# Editing a nanobody against a DUF4160 domain-containing protein

The starting design was a 126-residue nanobody that sat across loops and a helical face of a DUF4160 domain-containing protein from *Sulfobacillus thermosulfidooxidans*. All structures and binding effects here were predicted by a model, so experiments might show something different.

Target sequence: MPKIAEWGRIRIYMYYPPKEHPPCHIHIKGIGCEVSVDFLGNILKGISICFSTSEWKNVMNWINNHQKELQENCTRAQNHRNLNSIPYP

Starting nanobody: QVQLVESGGGLVQAGDSLRLSCAASGRISDNYIMAWFRQAPGKEREFVAAIMWSSDFSYYADSVRGRFTISKDNAKNTVNLRMNSLKSEDTAIYYCAAMRFNGYGRSYYADSYDYWGQGTQVTVSS

Structure prediction before any mutation:
């Protein structure tokens, strides 16, 4: 499971298919927390409250700032290519 | 501060295609989500499709996935909905909507959208 970003306690992962369903999404992991979100910020699984308010806001801002890189990684994942690391912030 | 105007609605037959357009006046920044909602008589507005203004990422309600395509033209400041294989249950007023990406998600919910057009009627006859 490739890690595409990290900062502080936050680790962000994108899965390879074969059975990844639309839409493109990422997994946000912390200590005892895991939430998956799409690139519109909608929560697909998990509950964001297990992250602090500022941690969650930083993740959402990061998603907004890196839309193009996230889309490229989703395309790469669908084509079974190595994923690019995405910087923080 | 953003004003949205839909066009392209009309009366069509089942199986036909139709293209809706939403023109925005005012600045659309990269952090906007643009969406289409629809409302049939006697029903609540329901989500149809959304697109991130800064990318081509898009999402569709299950009822339209595979038949409808949302797209955008940043240069023309427009969002479009191409509707193929129309069914009578697609009959509704279609609304263009916009929200800022705000860190809370909820782009599938009408209450999250700050700006709305006046709507364009689509009627699909059998």
């Amino acid at each position: 499971m490739p890690k595409i970003a990290e900062w502080g306690r936050i680790r962000i992962y994108m899965y390879y298919p074969p059975k990844e369903h639309p839409p493109c999404h990422i997994h946000i992991k912390g200590i005892g927390c895991e939430v998956s979100v799409d690139f519109l910020g909608n929560i697909l699984k998990g509950i964001s409250i297990c992250f602090s308010t500022s941690e969650w806001k930083n993740v959402m801002n990061w998603i907004n700032n890196h839309q193009k890189e996230l889309q490229e990684n989703c395309t790469r994942a669908q084509n079974h290519r190595n994923l690019n690391s995405i910087p923080y912030p | 501060q953003v004003q949205l105007v839909e066009s392209g609605g009309g009366l069509v037959q089942a199986g036909d295609s139709l293209r809706l357009s939403c023109a925005a006046s005012g600045r659309i920044s990269d952090n906007y989500i643009m969406a289409w909602f629809r409302q049939a008589p006697g029903k609540e507005r329901e989500f149809v499709a959304a697109i991130m203004w800064s990318s081509d990422f898009s999402y569709y309600a299950d009822s339209v996935r595979g038949r409808f395509t949302i797209s955008k033209d940043n240069a023309k400041n427009t969002v479009n909905l191409r509707m193929n294989s129309l069914k009578s249950e697609d009959t509704a007023i279609y609304y263009c909507a916009a929200m800022r990406f705000n860190g809370y998600g909820r782009s599938y919910y009408a209450d999250s959208y700050d700006y709305w057009g006046q709507g364009t009627q689509v009627t699909v006859s059998s």

Residues are numbered sequentially along each chain, not by an antibody scheme. The three binding loops converged on target L40, which was met by I33 of CDR1, M52 and F57 of CDR2, and F101 and S107 of CDR3. Along the target's loops, binder Y59 rested on P23, S107 hydrogen-bonded to N42, and Y108 bonded to D38 and N42. On the helical side, binder F101 lay against M60, I63 and N64, while binder S55 and the backbone of G103 hydrogen-bonded to target Q67 and W56, respectively.

Each round edited the template, meaning the best nanobody so far, and was compared with it.

## Round 1: F57L and G103Y

F57L with G103Y was predicted to improve binding, and the pair entered the template. Binder F57 had lain against target F39 and L40; the smaller leucine met C24, F39 and Q71. Binder Y103 traded glycine's backbone hydrogen bond to target W56 for packing against K57 and N61.

Binder Y59 also gained contact with target D38 and bonds to the backbone of C24 and F39, while binder S55 and Y108 lost their bonds to Q67 and N42, respectively. The new contacts probably outweighed the losses, though neither edit could be credited alone.

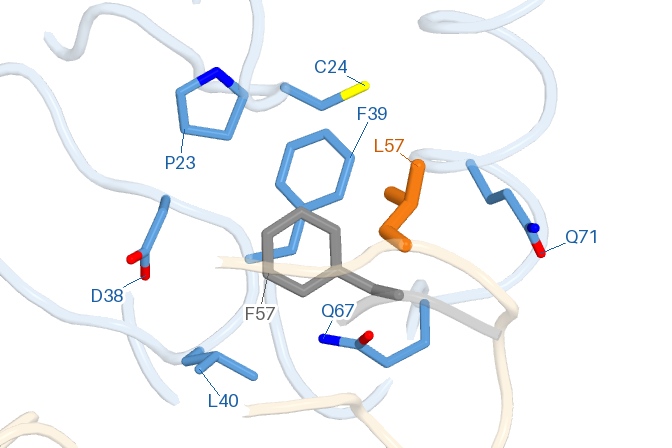
F57L, with the old side chain in gray, the new one in orange, and target residues including C24, F39, L40 and Q71 in blue. Throughout, dashed lines are the polar contacts of just the one model drawn; a bond that most other predictions lack is treated as absent in the text.

## Round 2: S58T and Y108R

The variant carrying S58T and Y108R ranked far worse than the template and was dropped. Binder S58 had made no lasting contact, whereas Y108 had hydrogen-bonded to target D38 and lain against N42. The variant could not be placed reliably on the target. Arginine can pair with aspartate, but it may have been a poor substitute for a rigid ring that both packed and positioned a hydroxyl.

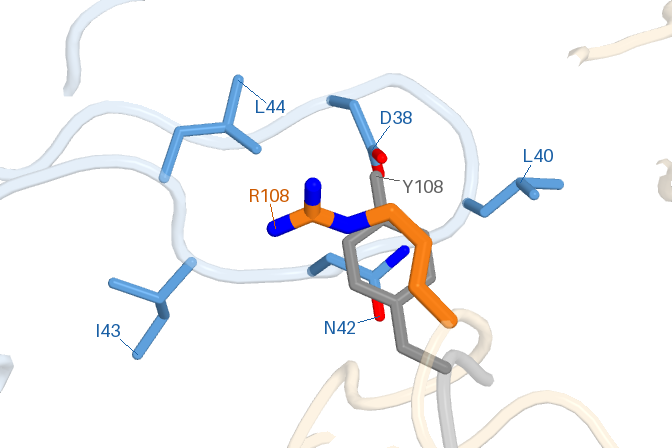
Y108R beside target D38, L40 and N42.

## Round 3: L57Y and S107N

Together, L57Y and S107N were predicted to impair binding, so the template stood. Binder L57 had fitted against target C24, F39 and Q71, and S107 had bonded to target N42 through both backbone and side chain. Both replacements were larger and may have crowded these sites, but no dependable structure emerged to show it.

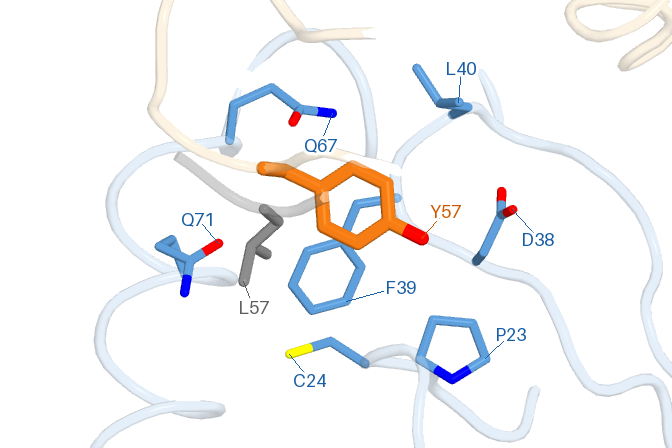
L57Y among target C24, F39 and Q71.

## Round 4: I33H and G105A

With I33H and G105A, the design scored far below the template and was set aside. Binder I33 had packed against target L40, while G105 had only grazed L40, G41 and N42. The variant's position was uncertain. A polar histidine might have suited the leucine poorly, or alanine might have disturbed a CDR3 turn that needed glycine's flexibility.

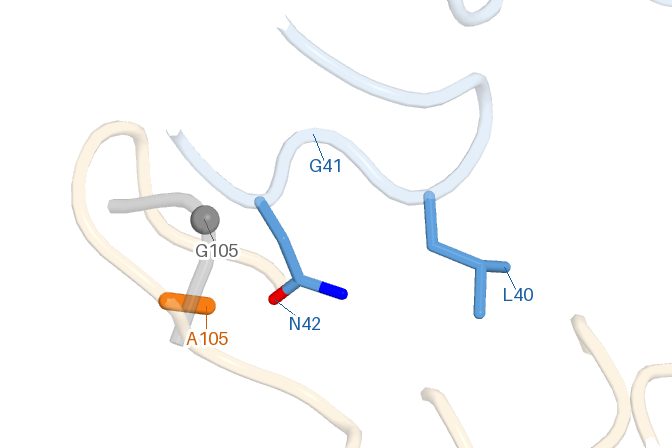
G105A next to target L40, G41 and N42.

## Round 5: M52R and S58T

M52R and S58T left predicted binding about unchanged and were not adopted. Binder M52 had touched target L40 and Q67. Arginine kept Q67, gave up L40 and hydrogen-bonded to N64, while binder T58, where serine had lacked a steady partner, merely brushed target P23. Exchanging a nonpolar contact for a polar one appeared to be an even trade in this setting.

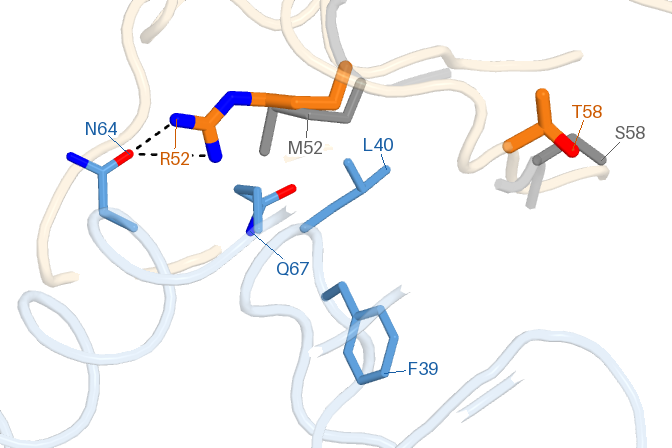
M52R and S58T with target F39, L40, N64 and Q67.

## Round 6: S55D, S107L and Y108N

A design combining S55D, S107L and Y108N was predicted to bind far worse and was discarded. Binder S55 had only skimmed target Q67 and Q71, but S107 had bonded to target N42 and Y108 to D38. No reliable complex was obtained. Leucine's side chain cannot hydrogen-bond and asparagine lacks tyrosine's reach, so the hold on this polar patch may have been lost.

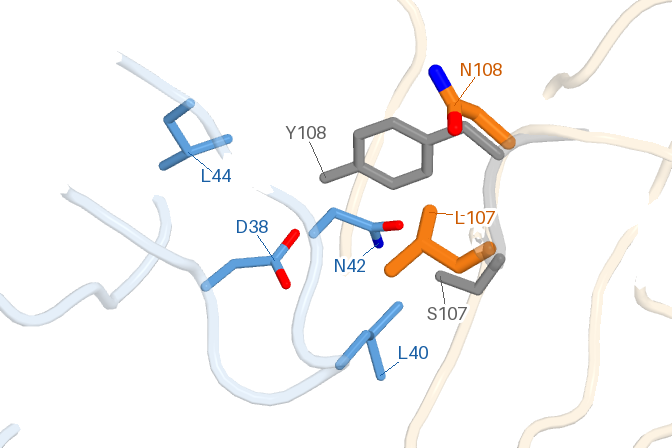
S107L and Y108N, laid onto the template's pose, near target D38 and N42.

## Round 7: Y59R and Y103A

Y59R plus Y103A ranked far worse, leaving the template in place. Binder Y59 had spread over target P23, D38, F39 and L40 and bonded to the backbone of C24 and F39; Y103 had covered target K57 and N61. The variant found no convincing position, perhaps because rings had been removed from both sides of the interface at once.

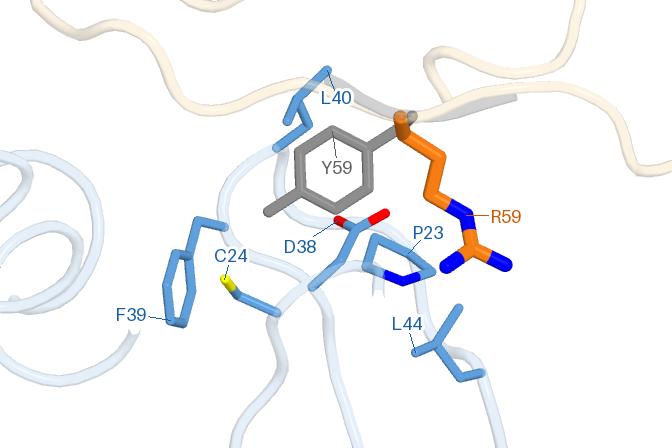
Y59R facing target P23, C24, D38, F39 and L40.

## Round 8: Y59E, Y103M and Y108Q

The edits Y59E, Y103M and Y108Q were predicted to diminish binding greatly, and none was kept. The binder's tyrosines had engaged the target around F39, at K57 and N61, and at D38 and N42, respectively. New contacts could not be assigned. Lost aromatic packing was a plausible cause, and glutamate may also have been repelled by target D38.

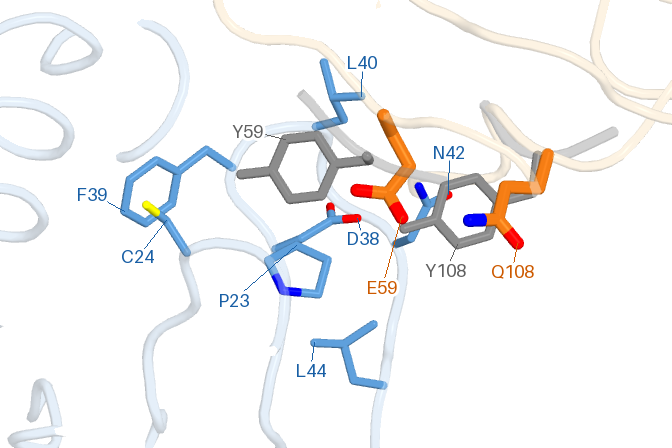
Y59E and Y108Q with target P23, D38, F39 and N42.

## Round 9: Y103R, G105L and S107Y

After Y103R, G105L and S107Y, the nanobody scored far below the template, which was retained. Its placement was unresolved, leaving only the old contacts to reason from. Binder R103 would have brought positive charge near target K57, where tyrosine had packed. Leucine and tyrosine would have added bulk where the small binder residues G105 and S107 had approached target N42.

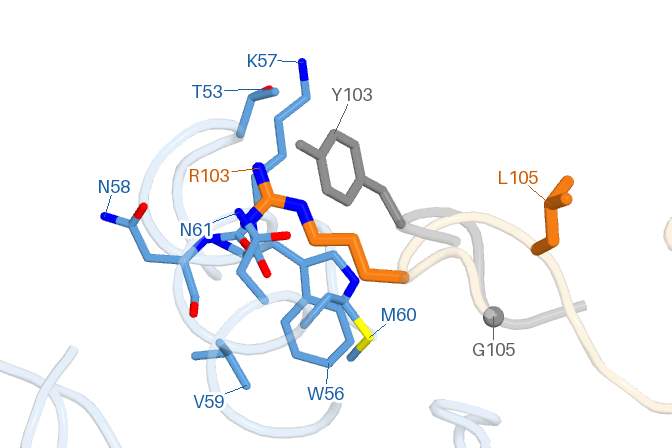
Y103R and G105L, overlaid on the template's pose, with target W56, K57, M60 and N61.

## Round 10: M52R and Y103I

Pairing M52R with Y103I was predicted to boost binding, and both edits were carried forward. Binder R52 again exchanged methionine's contact with target L40 for a hydrogen bond to N64, keeping Q67. Binder I103 packed against target K57 and M60, whereas tyrosine had met K57 and N61.

Because M52R had brought no gain alongside S58T, isoleucine seemed the likelier contributor, possibly in cooperation with arginine. Its compact hydrocarbon side chain was a reasonable match for the nonpolar M60.

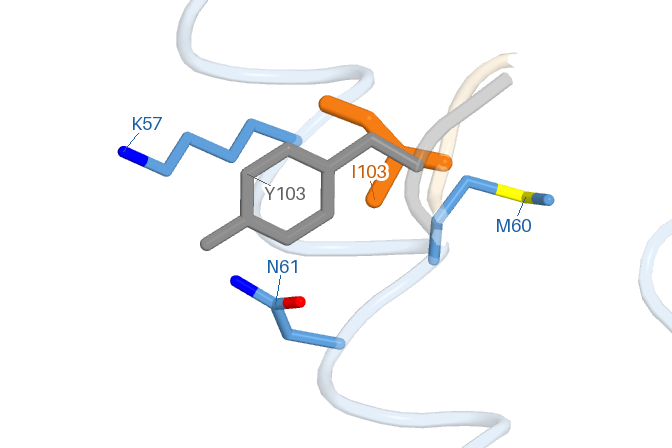
Y103I against target K57, M60 and N61.

## Round 11: Y59L, F101N and I103G

The combination of Y59L, F101N and I103G ranked far worse than the new template and went no further. Binder F101 had bridged the target's loop at L40 and G41 and its helix at M60 and N64. Binder Y59 had lain over the target's loops and I103 against its helix. Every replacement was smaller, so lost packing probably explained why no trustworthy complex was modelled.

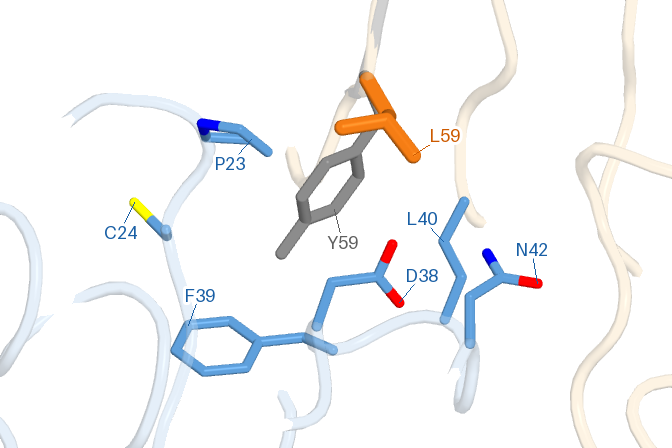
Y59L, superimposed on the template's pose, near target P23, D38, F39 and L40.

## Round 12: Y59K and S107T

Y59K and S107T were predicted to impair binding severely, and the template stayed. Binder Y59 had packed on the target's loops and bonded to the F39 backbone, while S107 had bonded to target N42. The variant's contacts remained unknown. Lysine offered no flat ring, and threonine, despite keeping a hydroxyl, added a methyl group that may not have fitted.

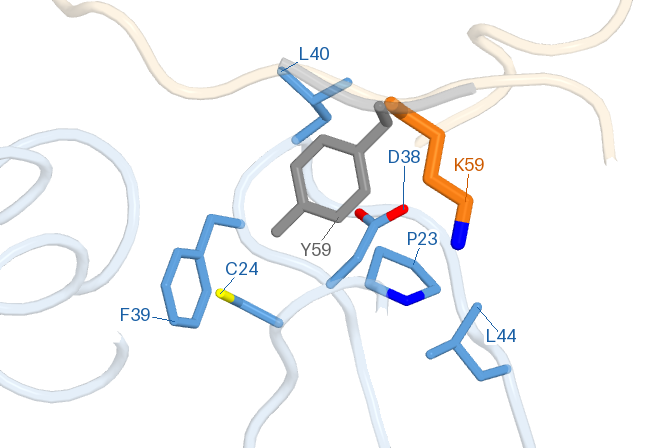
Y59K beside target P23, D38, F39 and L40.

## Round 13: Y59H and I103L

A variant with Y59H and I103L scored far below the template and was not kept. Both edits were chemically modest, yet the nanobody could not be positioned with confidence. Histidine may have been too short to reach the target F39 backbone as tyrosine had, or leucine may have fitted target K57 and M60 less well than isoleucine.

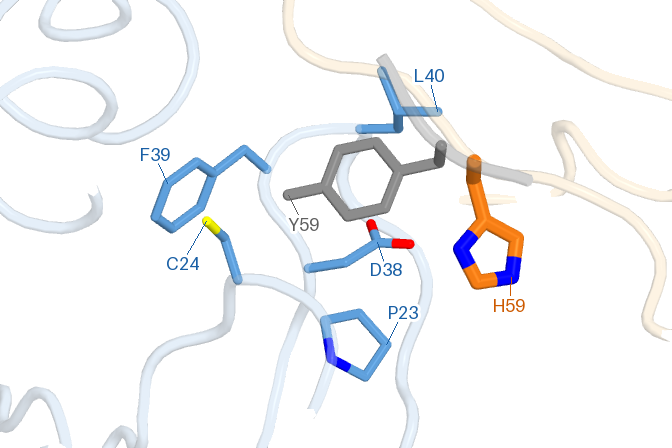
Y59H among target P23, C24, D38, F39 and L40.

## Round 14: D56H, S58T and N102K

With D56H, S58T and N102K, the nanobody was predicted to bind better and became the template. Binder position 56 only brushed target Q71 before and after, and positions 58 and 102 had no steady contact in either form. The edited residues' own contacts therefore did not explain the result.

Their neighbours changed instead. Binder R52 gained a hydrogen bond to the target N64 backbone, S55 bonded to target Q71, and Y104 settled against target W56, while Y59 lost its bond to the target F39 backbone. The edits may have adjusted how the loops sat, but their separate effects were unknown.

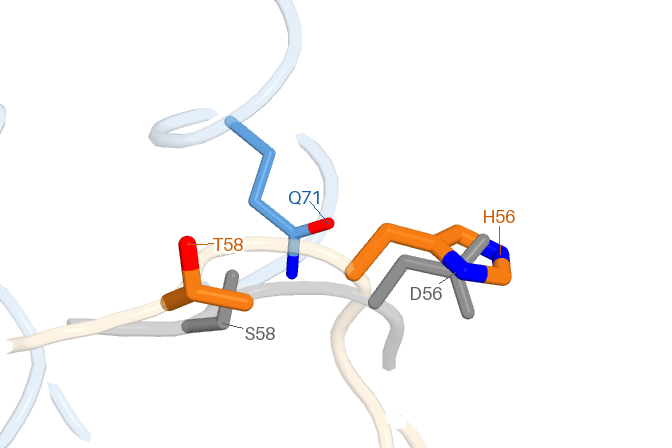
D56H and S58T with target Q71.

## Round 15: I33T and Y108L

I33T together with Y108L was predicted to diminish binding sharply, and neither was adopted. No credible arrangement of the complex emerged. Threonine offered less nonpolar surface where binder I33 had met target L40, and leucine could not reproduce the hydrogen bond from binder Y108 to target D38. Either mismatch could have been responsible.

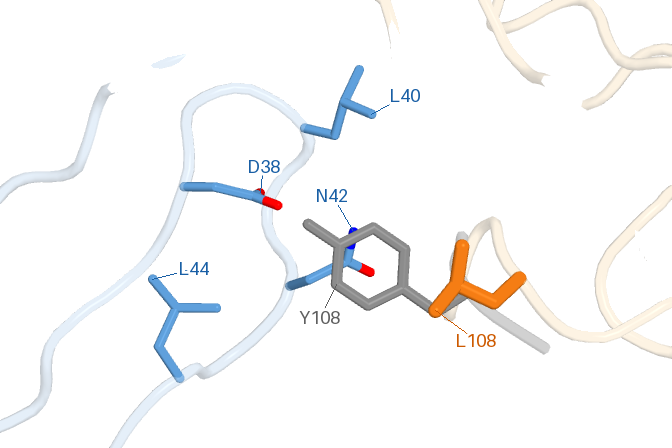
Y108L near target D38, L40 and N42.

## Round 16: R52S and I103Q

The design bearing R52S and I103Q ranked far worse, so the template held. In that template, binder R52 bonded to target N64 and rested on Q67, while I103 packed against target K57 and M60 and bonded through its backbone to W56. The variant had no well-defined placement. Serine was probably too short to replace arginine, and glutamine's amide may have suited M60 poorly.

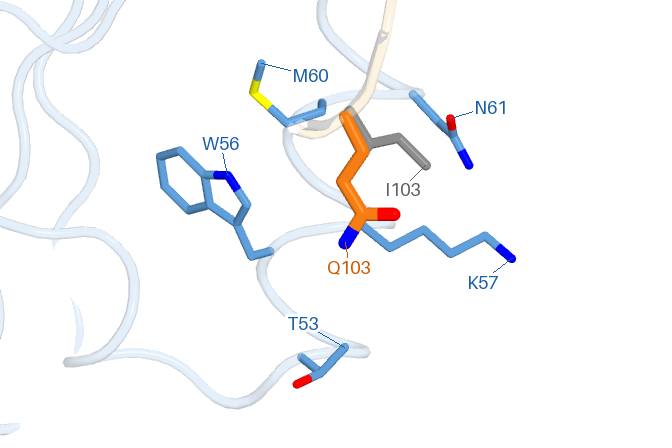
I103Q alongside target W56, K57 and M60.

## Round 17: I33V and Y59L

I33V and Y59L gave a nanobody predicted to bind far worse, and it was dropped. Binder I33 had touched target L40, and Y59 had covered P23, D38 and L40. Both replacements were hydrophobic but smaller. Although the new contacts could not be determined, the result suggested that size and shape mattered around L40.

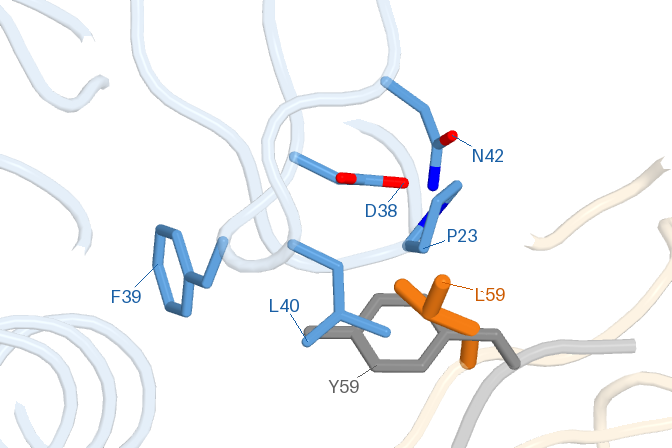
Y59L facing target P23, D38 and L40.

## Round 18: S29P and R52M

S29P with R52M scored far below the template and was rejected. Binder M52 regained target L40 and kept Q67 but lost arginine's bonds to N64, and binder S55 lost its bond to Q71. Renewed bonds from binder Y59 to the target C24 and F39 backbone, and packing of binder S107 on L40, evidently did not compensate.

Losing the N64 bonds plausibly mattered, although methionine and arginine had looked comparable in round 5. Binder position 29 made no steady contact either way, but proline could have altered CDR1.

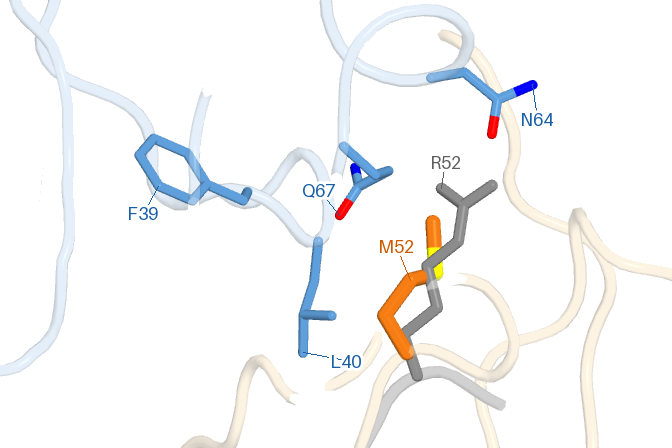
R52M with target F39, L40, N64 and Q67.

## Round 19: L57I and I103L

The isomer swaps L57I and I103L ranked worse, and the template remained. Binder I57 kept target F39 and Q71 but lost C24; L103 kept target W56 and K57 but lost M60. Bonds from binder R52 to the N64 backbone and from S55 to Q71 also disappeared, although R52 now touched target L40 and Y59 bonded to the target C24 and F39 backbone.

The position of a side-chain branch apparently mattered. Since I103L allowed a defined complex here, Y59H was the likelier cause of the larger setback in round 13.

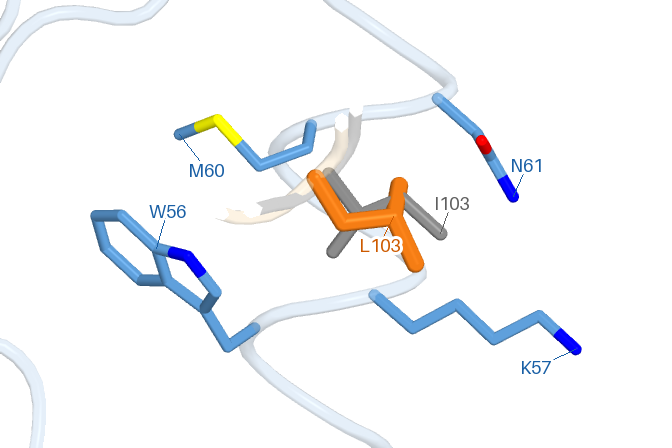
I103L next to target W56, K57, M60 and N61.

## The final design and what the target wanted

The best design was the template from round 14, which ranked far better than the start and had a confidently predicted interface. It differed from the starting nanobody by M52R, D56H, F57L, S58T, N102K and G103I.

Final nanobody: QVQLVESGGGLVQAGDSLRLSCAASGRISDNYIMAWFRQAPGKEREFVAAIRWSSHLTYYADSVRGRFTISKDNAKNTVNLRMNSLKSEDTAIYYCAAMRFKIYGRSYYADSYDYWGQGTQVTVSS

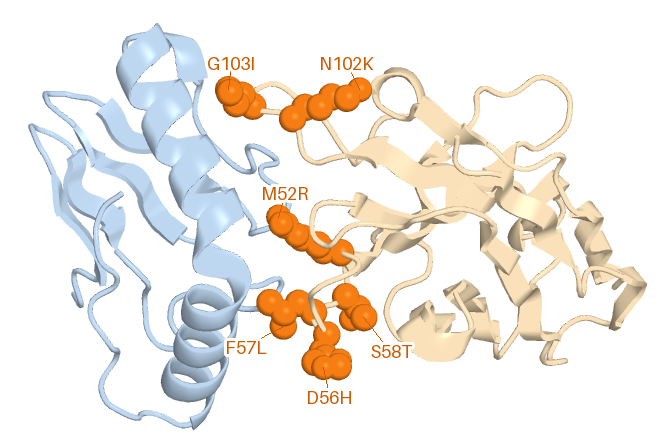
The whole final complex, with the target in pale blue, the binder in pale orange, and side chains that differ from the start as orange spheres.

The predictions favored a hydrophobic centre in which binder I33 and the rings of Y59 and F101 surrounded target L40. Beside it, they favored aliphatic side chains of particular shapes: binder L57 against target C24, F39 and Q71, and I103 against target K57 and M60, with Y104 on W56. Hydrogen bonds completed the interface, using a long arginine at binder position 52 for target N64, small serines at 55 and 107 for Q71 and N42, and tyrosine at 108 for D38.

The predictions disfavored shrinking the central side chains or adding bulk at binder G105 and S107. Every variant that replaced binder I33, Y59, F101, G105, S107 or Y108 ranked below its template. Because edits always came in groups, these preferences remained inferences, best supported for the repeatedly edited Y59, S107 and Y108. The favored designs kept those residues and refined the fit around them.